Side-chain replacements in a minibinder against a Desmospora activa helix-turn-helix protein

The target was a helix-turn-helix protein from Desmospora activa, or possibly one domain of it.

Target sequence: MVEDRDPNQPHSRWTQIYKALADEKRLRILRAIQQGVDTLPALSADIGMPKTTLHHHLTLLRSARLVTMEGSRYRFDQYTWSVCREELEQYLGIESDDVS

Starting minibinder sequence: MSKAEILAKYSIMLARLLVKKYGGDYEEYLKLAEKFIKNLIEEFIELNKDGSLEEVAKAQINTFEIYMEYNQ

Predicted structure:
Amino acid sequence: MVEDRDPNQPHSRWTQIYKALADEKRLRILRAIQQGVDTLPALSADIGMPKTTLHHHLTLLRSARLVTMEGSRYRFDQYTWSVCREELEQYLGIESDDVS
Amino acid sequence: MSKAEILAKYSIMLARLLVKKYGGDYEEYLKLAEKFIKNLIEEFIELNKDGSLEEVAKAQINTFEIYMEYNQ
């Protein structure tokens, strides 16, 4: 267990990603993005959240690399999530590849 | 306002607010604020529609802190 720890990787990276996901509002934002609601004004109207509050959450999600931006449109980075999930499961010893 | 005007005006105001809140070097805060706002320019365009320069910049102090924490 101790030998699995790199001083700057991978626990630090996982912590940032899981902290970013540990909020009901941010999960609602991610779901809305996946449903095609992907601009700041559209998210504000759909969720009913002020743009300033949304911007705070989106900045956190983007800084964790869970969300990217293309022009004015947000995208959920499923690759970042998939890698983080797989690495955590491997670290914890959870079998993910032979489930029924 | 143009993207250049938004970047300049918000960077100056945010840097002034950060010096007021935490103390420190205005020029260093200005560089960090420019980077922050440049990377989030589309959001600042939208936010600028709904508030005064100072009101929008004040609301960004906590967001700036998160940005710096994650982008160190």

Every effect reported here rests on a computer's assessment of a predicted complex, so neither structures nor outcomes were measured.

1. E43D+L47M was predicted to bind better than the starting design. Both positions lay in the binder's second helix. The shorter Asp43 gave up glutamate's salt bridge to target Arg62 and its packing against Met69 and Tyr74, but kept a hydrogen bond to Tyr74 and added one to His55. Met47 lay against target Lys51, Thr52 and His55, as leucine had, and its flexible chain may have fitted them better. Neither replacement could be credited separately, and the variant became the parent.

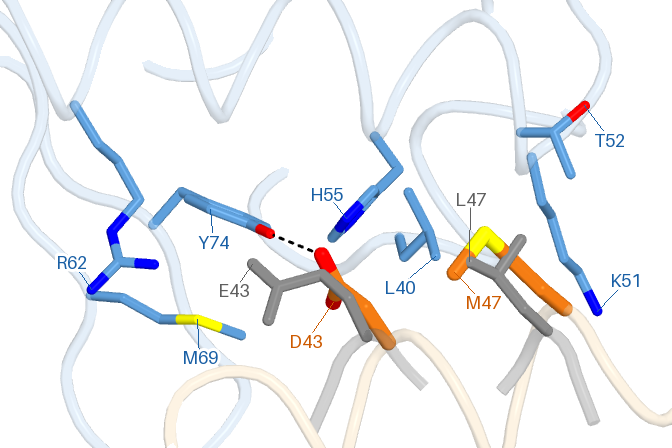
E43D+L47M, with old side chains in gray, new ones in orange and target residues, including Lys51, His55, Arg62 and Tyr74, in blue. Dashes in these pictures mark polar contacts in a single prediction; the text counts only contacts that most of the models share.

2. L40H also improved predicted binding. In the binder's second helix, Leu40 had touched only target His55. Histidine kept that contact, reached Thr59 and formed a hydrogen bond with Arg62. A ring that can both pack and hydrogen-bond seemed to suit this polar patch better than a purely hydrocarbon side chain. His40 was carried forward in the new parent.

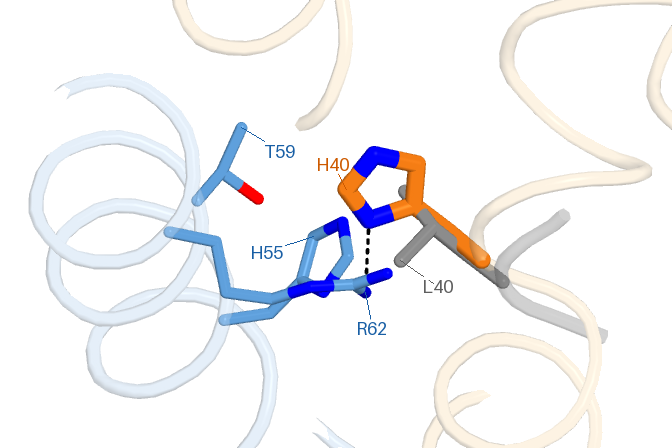
L40H beside target His55, Thr59 and Arg62.

3. H40E was predicted to bind worse than the parent. Glu40 formed a salt bridge with target Arg62 and a hydrogen bond with His55, but no longer packed against Thr59, and the backbone of binder Asn39 lost its hydrogen bond to Arg62. The new charge pair apparently did not make up for the ring's broader fit, so His40 stayed.

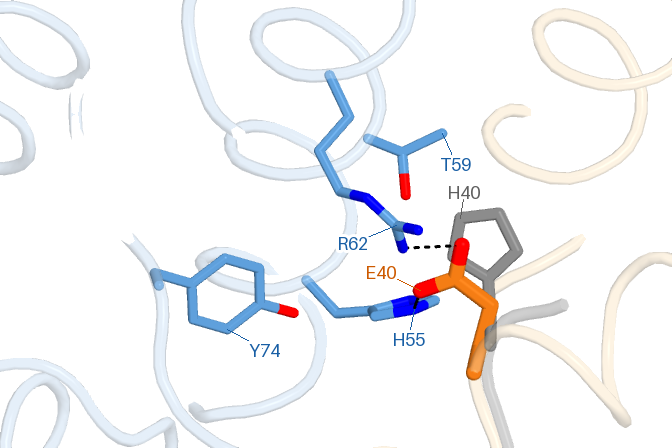
H40E with target His55, Thr59, Arg62 and Tyr74.

4. With D43I, predicted binding became much worse. Isoleucine packed against target Leu40, His55 and Met69, but could not make the hydrogen bonds that aspartate had made to His55 and Tyr74. The bond from binder Asn39 to target Arg62 also disappeared. Although partly hydrophobic, this site appeared to need a side chain that could satisfy its polar groups.

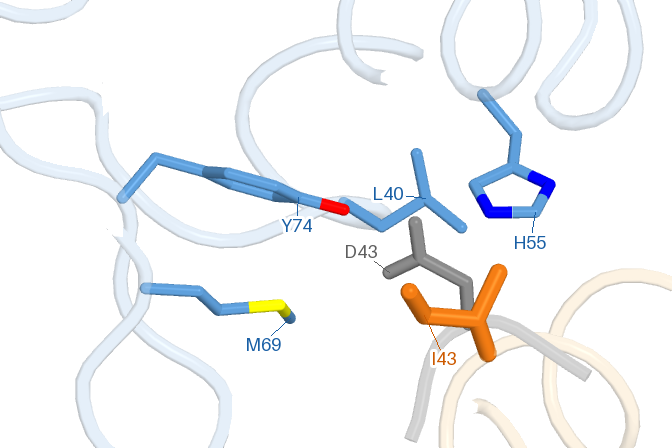
D43I among target Leu40, His55, Met69 and Tyr74.

5. N39M was likewise predicted to bind much worse. Asn39, in the binder's second helix, had formed a backbone hydrogen bond with target Arg62, whereas Met39 only grazed that residue. Binder Gln60 also lost its hydrogen bond to target His55, while gaining one to the Thr52 backbone. Methionine has the same backbone atoms as asparagine, so the longer side chain may have acted indirectly, by shifting how the helix sat.

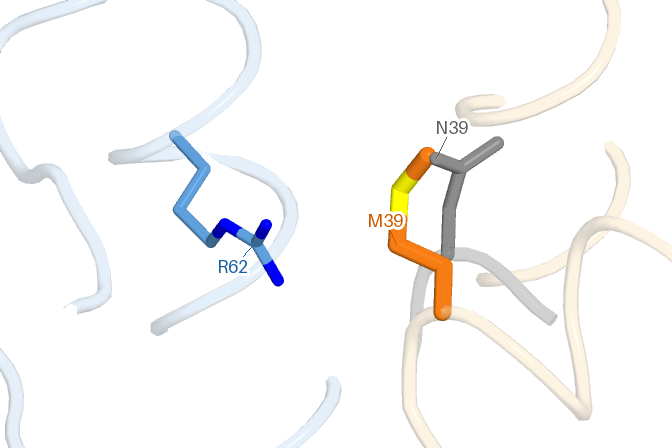
N39M next to target Arg62.

6. E46Q+N71Q gave worse predicted binding. Glu46, in the binder's second helix, had held target Lys51 through a salt bridge and a backbone hydrogen bond. Neutral Gln46 lost both, along with a contact to target Leu40, though it still packed against Pro41 and Lys51. In the binder's terminal loop, Asn71 had only brushed target Ser63, and Gln71 found no consistent partner. The missing charge was the likelier cause, but the replacements were not separated.

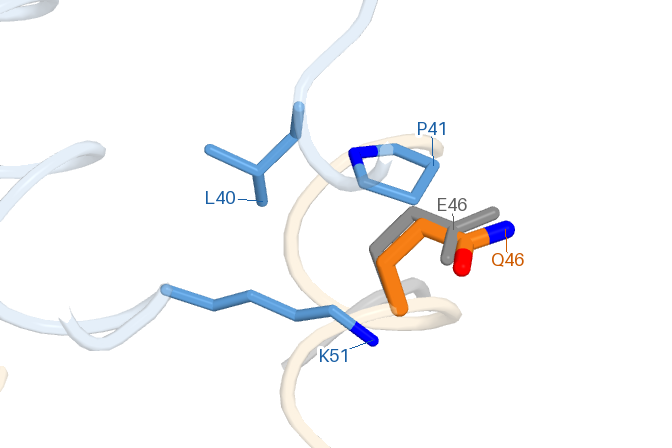
E46Q near target Leu40, Pro41 and Lys51.

7. F44V+D50T was predicted to bind much worse, and the variant could not be placed reliably on the target. In the parent's second helix, Asp50 had formed a salt bridge with target Lys51, while Phe44 had made only marginal contact with His55. Threonine removed the charge, and valine removed a large ring that may have supported the binder's own fold. Both also branch close to the backbone, which helices tend to disfavor. Either replacement, or both, could have been responsible.

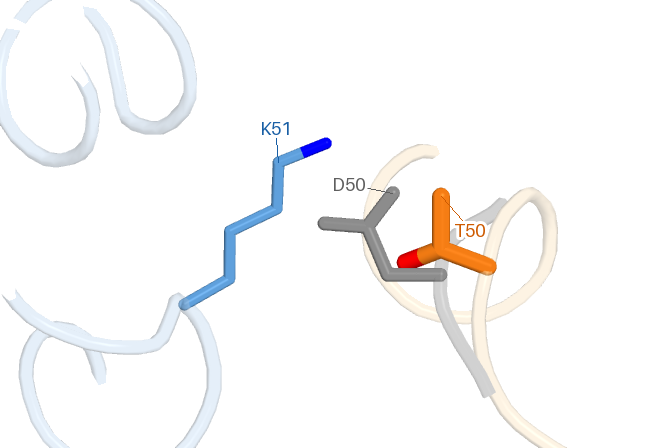
D50T beside target Lys51.

8. F36M left predicted binding about the same. Phe36, earlier in the binder's second helix, had been at the fringe of target His55, and Met36 made no lasting contact with the target. The aromatic ring therefore seemed to contribute little to this parent's interface. With no clear gain, phenylalanine was kept.

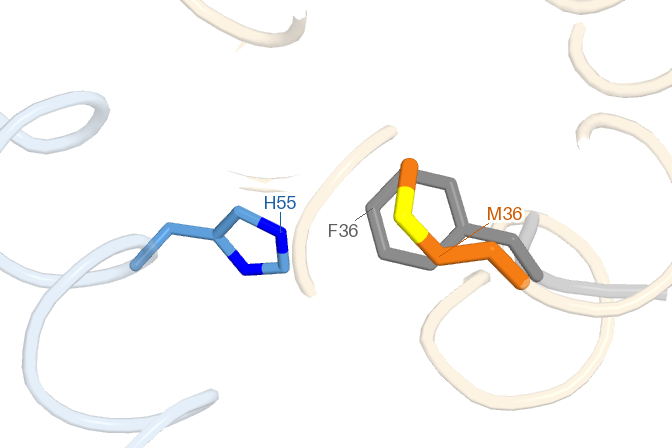
F36M near target His55.

9. D43E, which restored the starting residue, was predicted to bind better. The extra methylene let Glu43 form a salt bridge with target Arg62 and pack against Met69 and Tyr74, while retaining the hydrogen bond to Tyr74. The hydrogen bond to target His55 now came from binder His40 instead, and binder Phe36 and Phe44 also settled against His55. This variant became the parent. In hindsight, Met47 may have supplied the gain in the first variant, although that comparison was made before His40 was present.

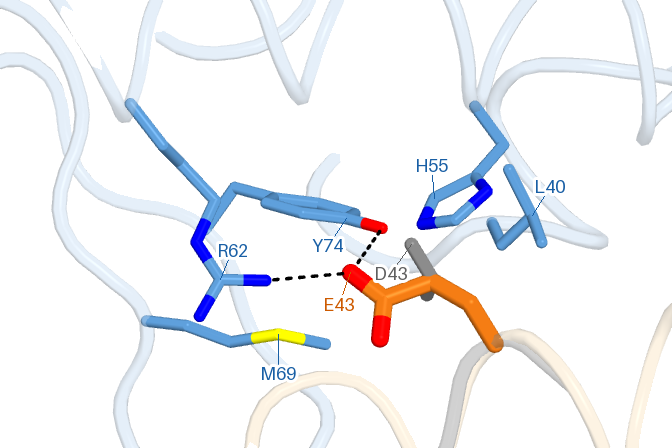
D43E with target Leu40, His55, Arg62, Met69 and Tyr74.

10. For T63N, the prediction was much worse binding. Thr63, in the binder's third helix, had packed against target His55, His56 and Thr59 and hydrogen-bonded to His56. Asparagine kept all of these except the His55 contact. Binder Phe44 and Gln60 also stopped packing against His55, and Gln60 lost its bond to the target Thr52 backbone. Threonine's compact, branched shape probably helped seat several residues around His55, which preserving its hydrogen bond alone could not achieve.

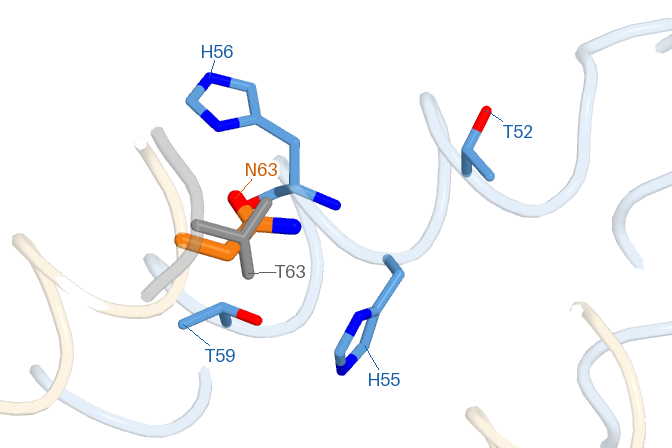
T63N with target Thr52, His55, His56 and Thr59.

11. I66V made little difference to predicted binding. Ile66, in the binder's third helix, had rested on target His56 and Leu60, while the smaller valine rested on Thr59 and Leu60. Either branched hydrophobic side chain seemed sufficient to cover Leu60. The parent kept isoleucine.

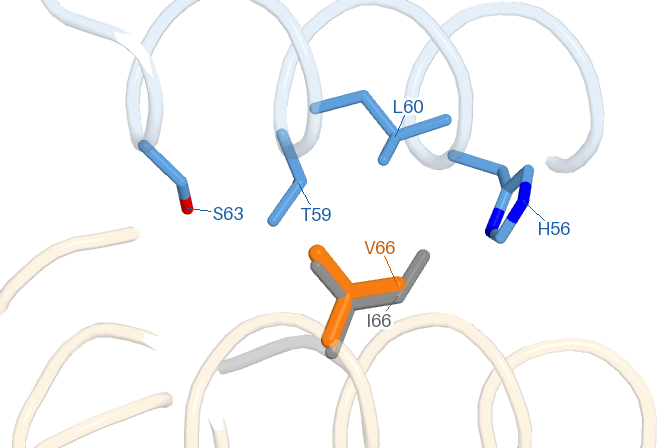
I66V against target His56, Thr59, Leu60 and Ser63.

12. Predicted binding was essentially unchanged by N62T. Both asparagine and threonine at this position in the binder's third helix made only glancing contact with target His56. That was consistent with a peripheral site where one small polar residue could stand in for another. The replacement was not carried forward.

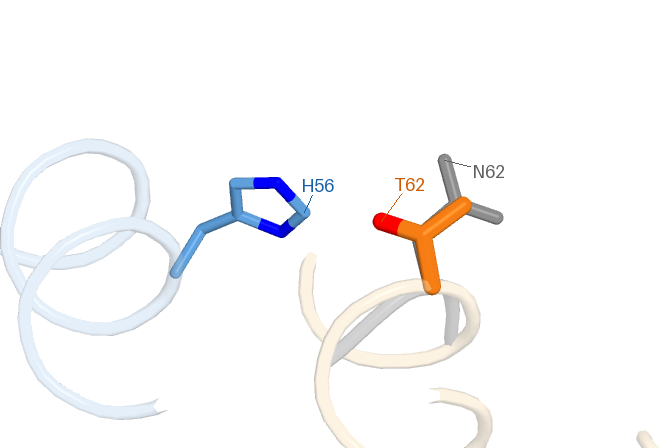
N62T near target His56.

13. E43R was predicted to bind much worse, with no dependable arrangement of the complex. It replaced the acid that had paired with target Arg62 and hydrogen-bonded to Tyr74 with a longer, positively charged side chain. Repulsion from Arg62 and crowding were plausible causes, though no new contacts could be assigned to support either.

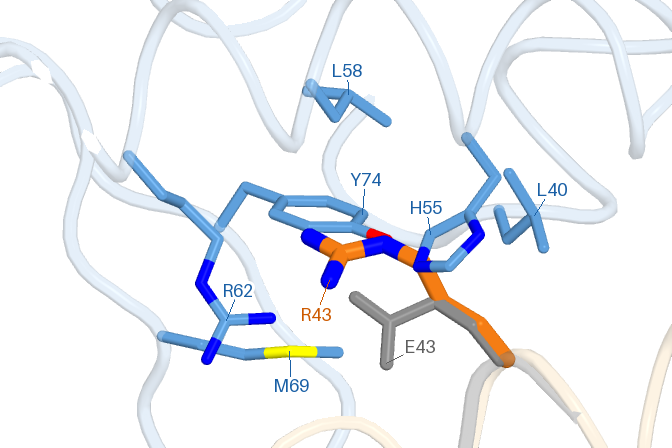
E43R laid onto the parent's pose, with target Leu40, His55, Leu58, Arg62, Met69 and Tyr74.

14. E46A+D50S was predicted to bind worse. The parent's two acids, one helical turn apart, had each formed a salt bridge with target Lys51. Ala46 packed only against target Leu40 and Pro41, and Ser50 scarcely reached the lysine. The outcome suggested that pairing with Lys51 helped, without showing which acid mattered more.

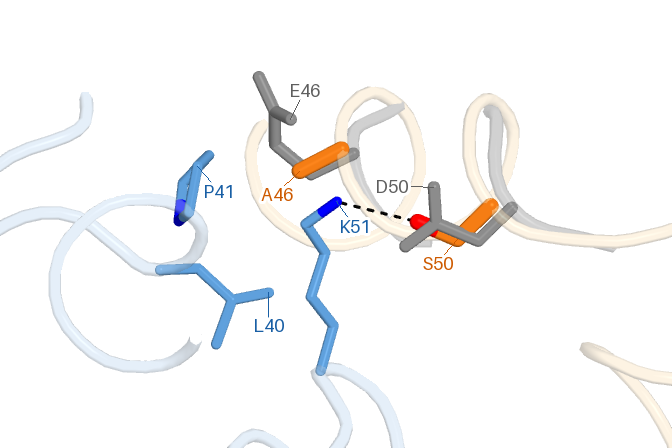
E46A+D50S with target Leu40, Pro41 and Lys51.

15. M47Y made predicted binding much worse. Tyrosine touched the same target residues as methionine, Lys51, Thr52 and His55, and even added a hydrogen bond to His55. However, binder Phe36 and Phe44 lost their packing against His55, and Glu43 lost its packing against target Tyr74. The bulky, rigid ring may have disturbed the surrounding fit in a space that accommodated leucine or methionine.

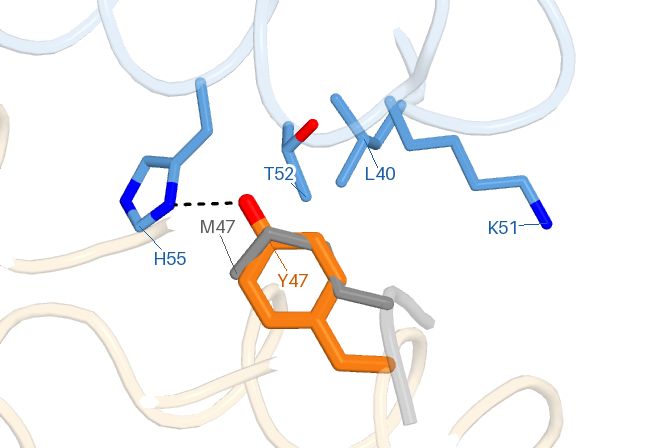
M47Y among target Leu40, Lys51, Thr52 and His55.

16. N39G+D50Q was predicted to bind worse than the parent. Gly39 preserved the backbone hydrogen bond to target Arg62. Gln50 still lay against target Lys51 but could not form a salt bridge, and binder Glu46 lost its backbone hydrogen bond with that lysine. A weaker hold on Lys51 was one possible explanation, but glycine could also have destabilized the helix, and neither replacement was tested alone.

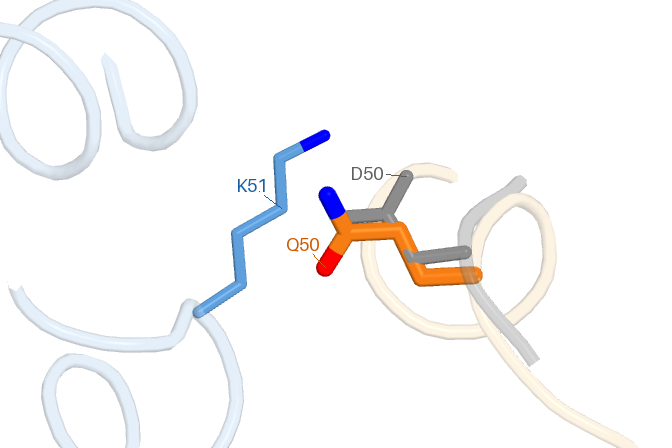
D50Q next to target Lys51.

The best design overall was the ninth variant, which differed from the start by L40H+L47M. It was predicted to bind much better than the starting design, and its interface was modelled with confidence.

Final minibinder sequence: MSKAEILAKYSIMLARLLVKKYGGDYEEYLKLAEKFIKNHIEEFIEMNKDGSLEEVAKAQINTFEIYMEYNQ

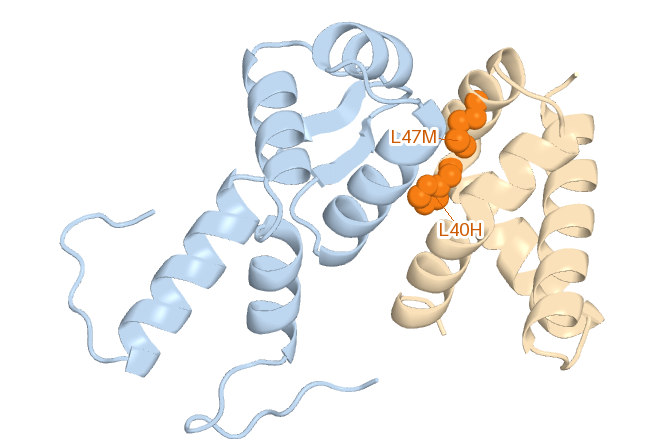
The whole final complex, with the target in pale blue, the binder in pale orange and the L40H+L47M side chains as orange spheres.

The predictions favored a close fit around target His55, built from the binder's second and third helices. Binder position 43 did best with glutamate, long enough to pair with target Arg62 while hydrogen-bonding to Tyr74. Aspartate was second best, and isoleucine and arginine were strongly disfavored. At binder position 40, histidine combined packing with hydrogen bonds and outperformed leucine and glutamate. Position 47 suited a flexible hydrophobic chain such as methionine, and position 63 suited threonine.

Around this center, the predictions favored keeping binder Asn39 by target Arg62, and acids at binder positions 46 and 50 facing target Lys51, although the evidence for the acids came only from paired replacements. Binder position 66 accepted isoleucine or valine against target Leu60, and positions 36 and 62 tolerated the one replacement tried at each. The predictions also argued against methionine at binder position 39, tyrosine at 47 and asparagine at 63. In the last two cases, a hydrogen bond gained or preserved did not appear to compensate for lost packing around target His55.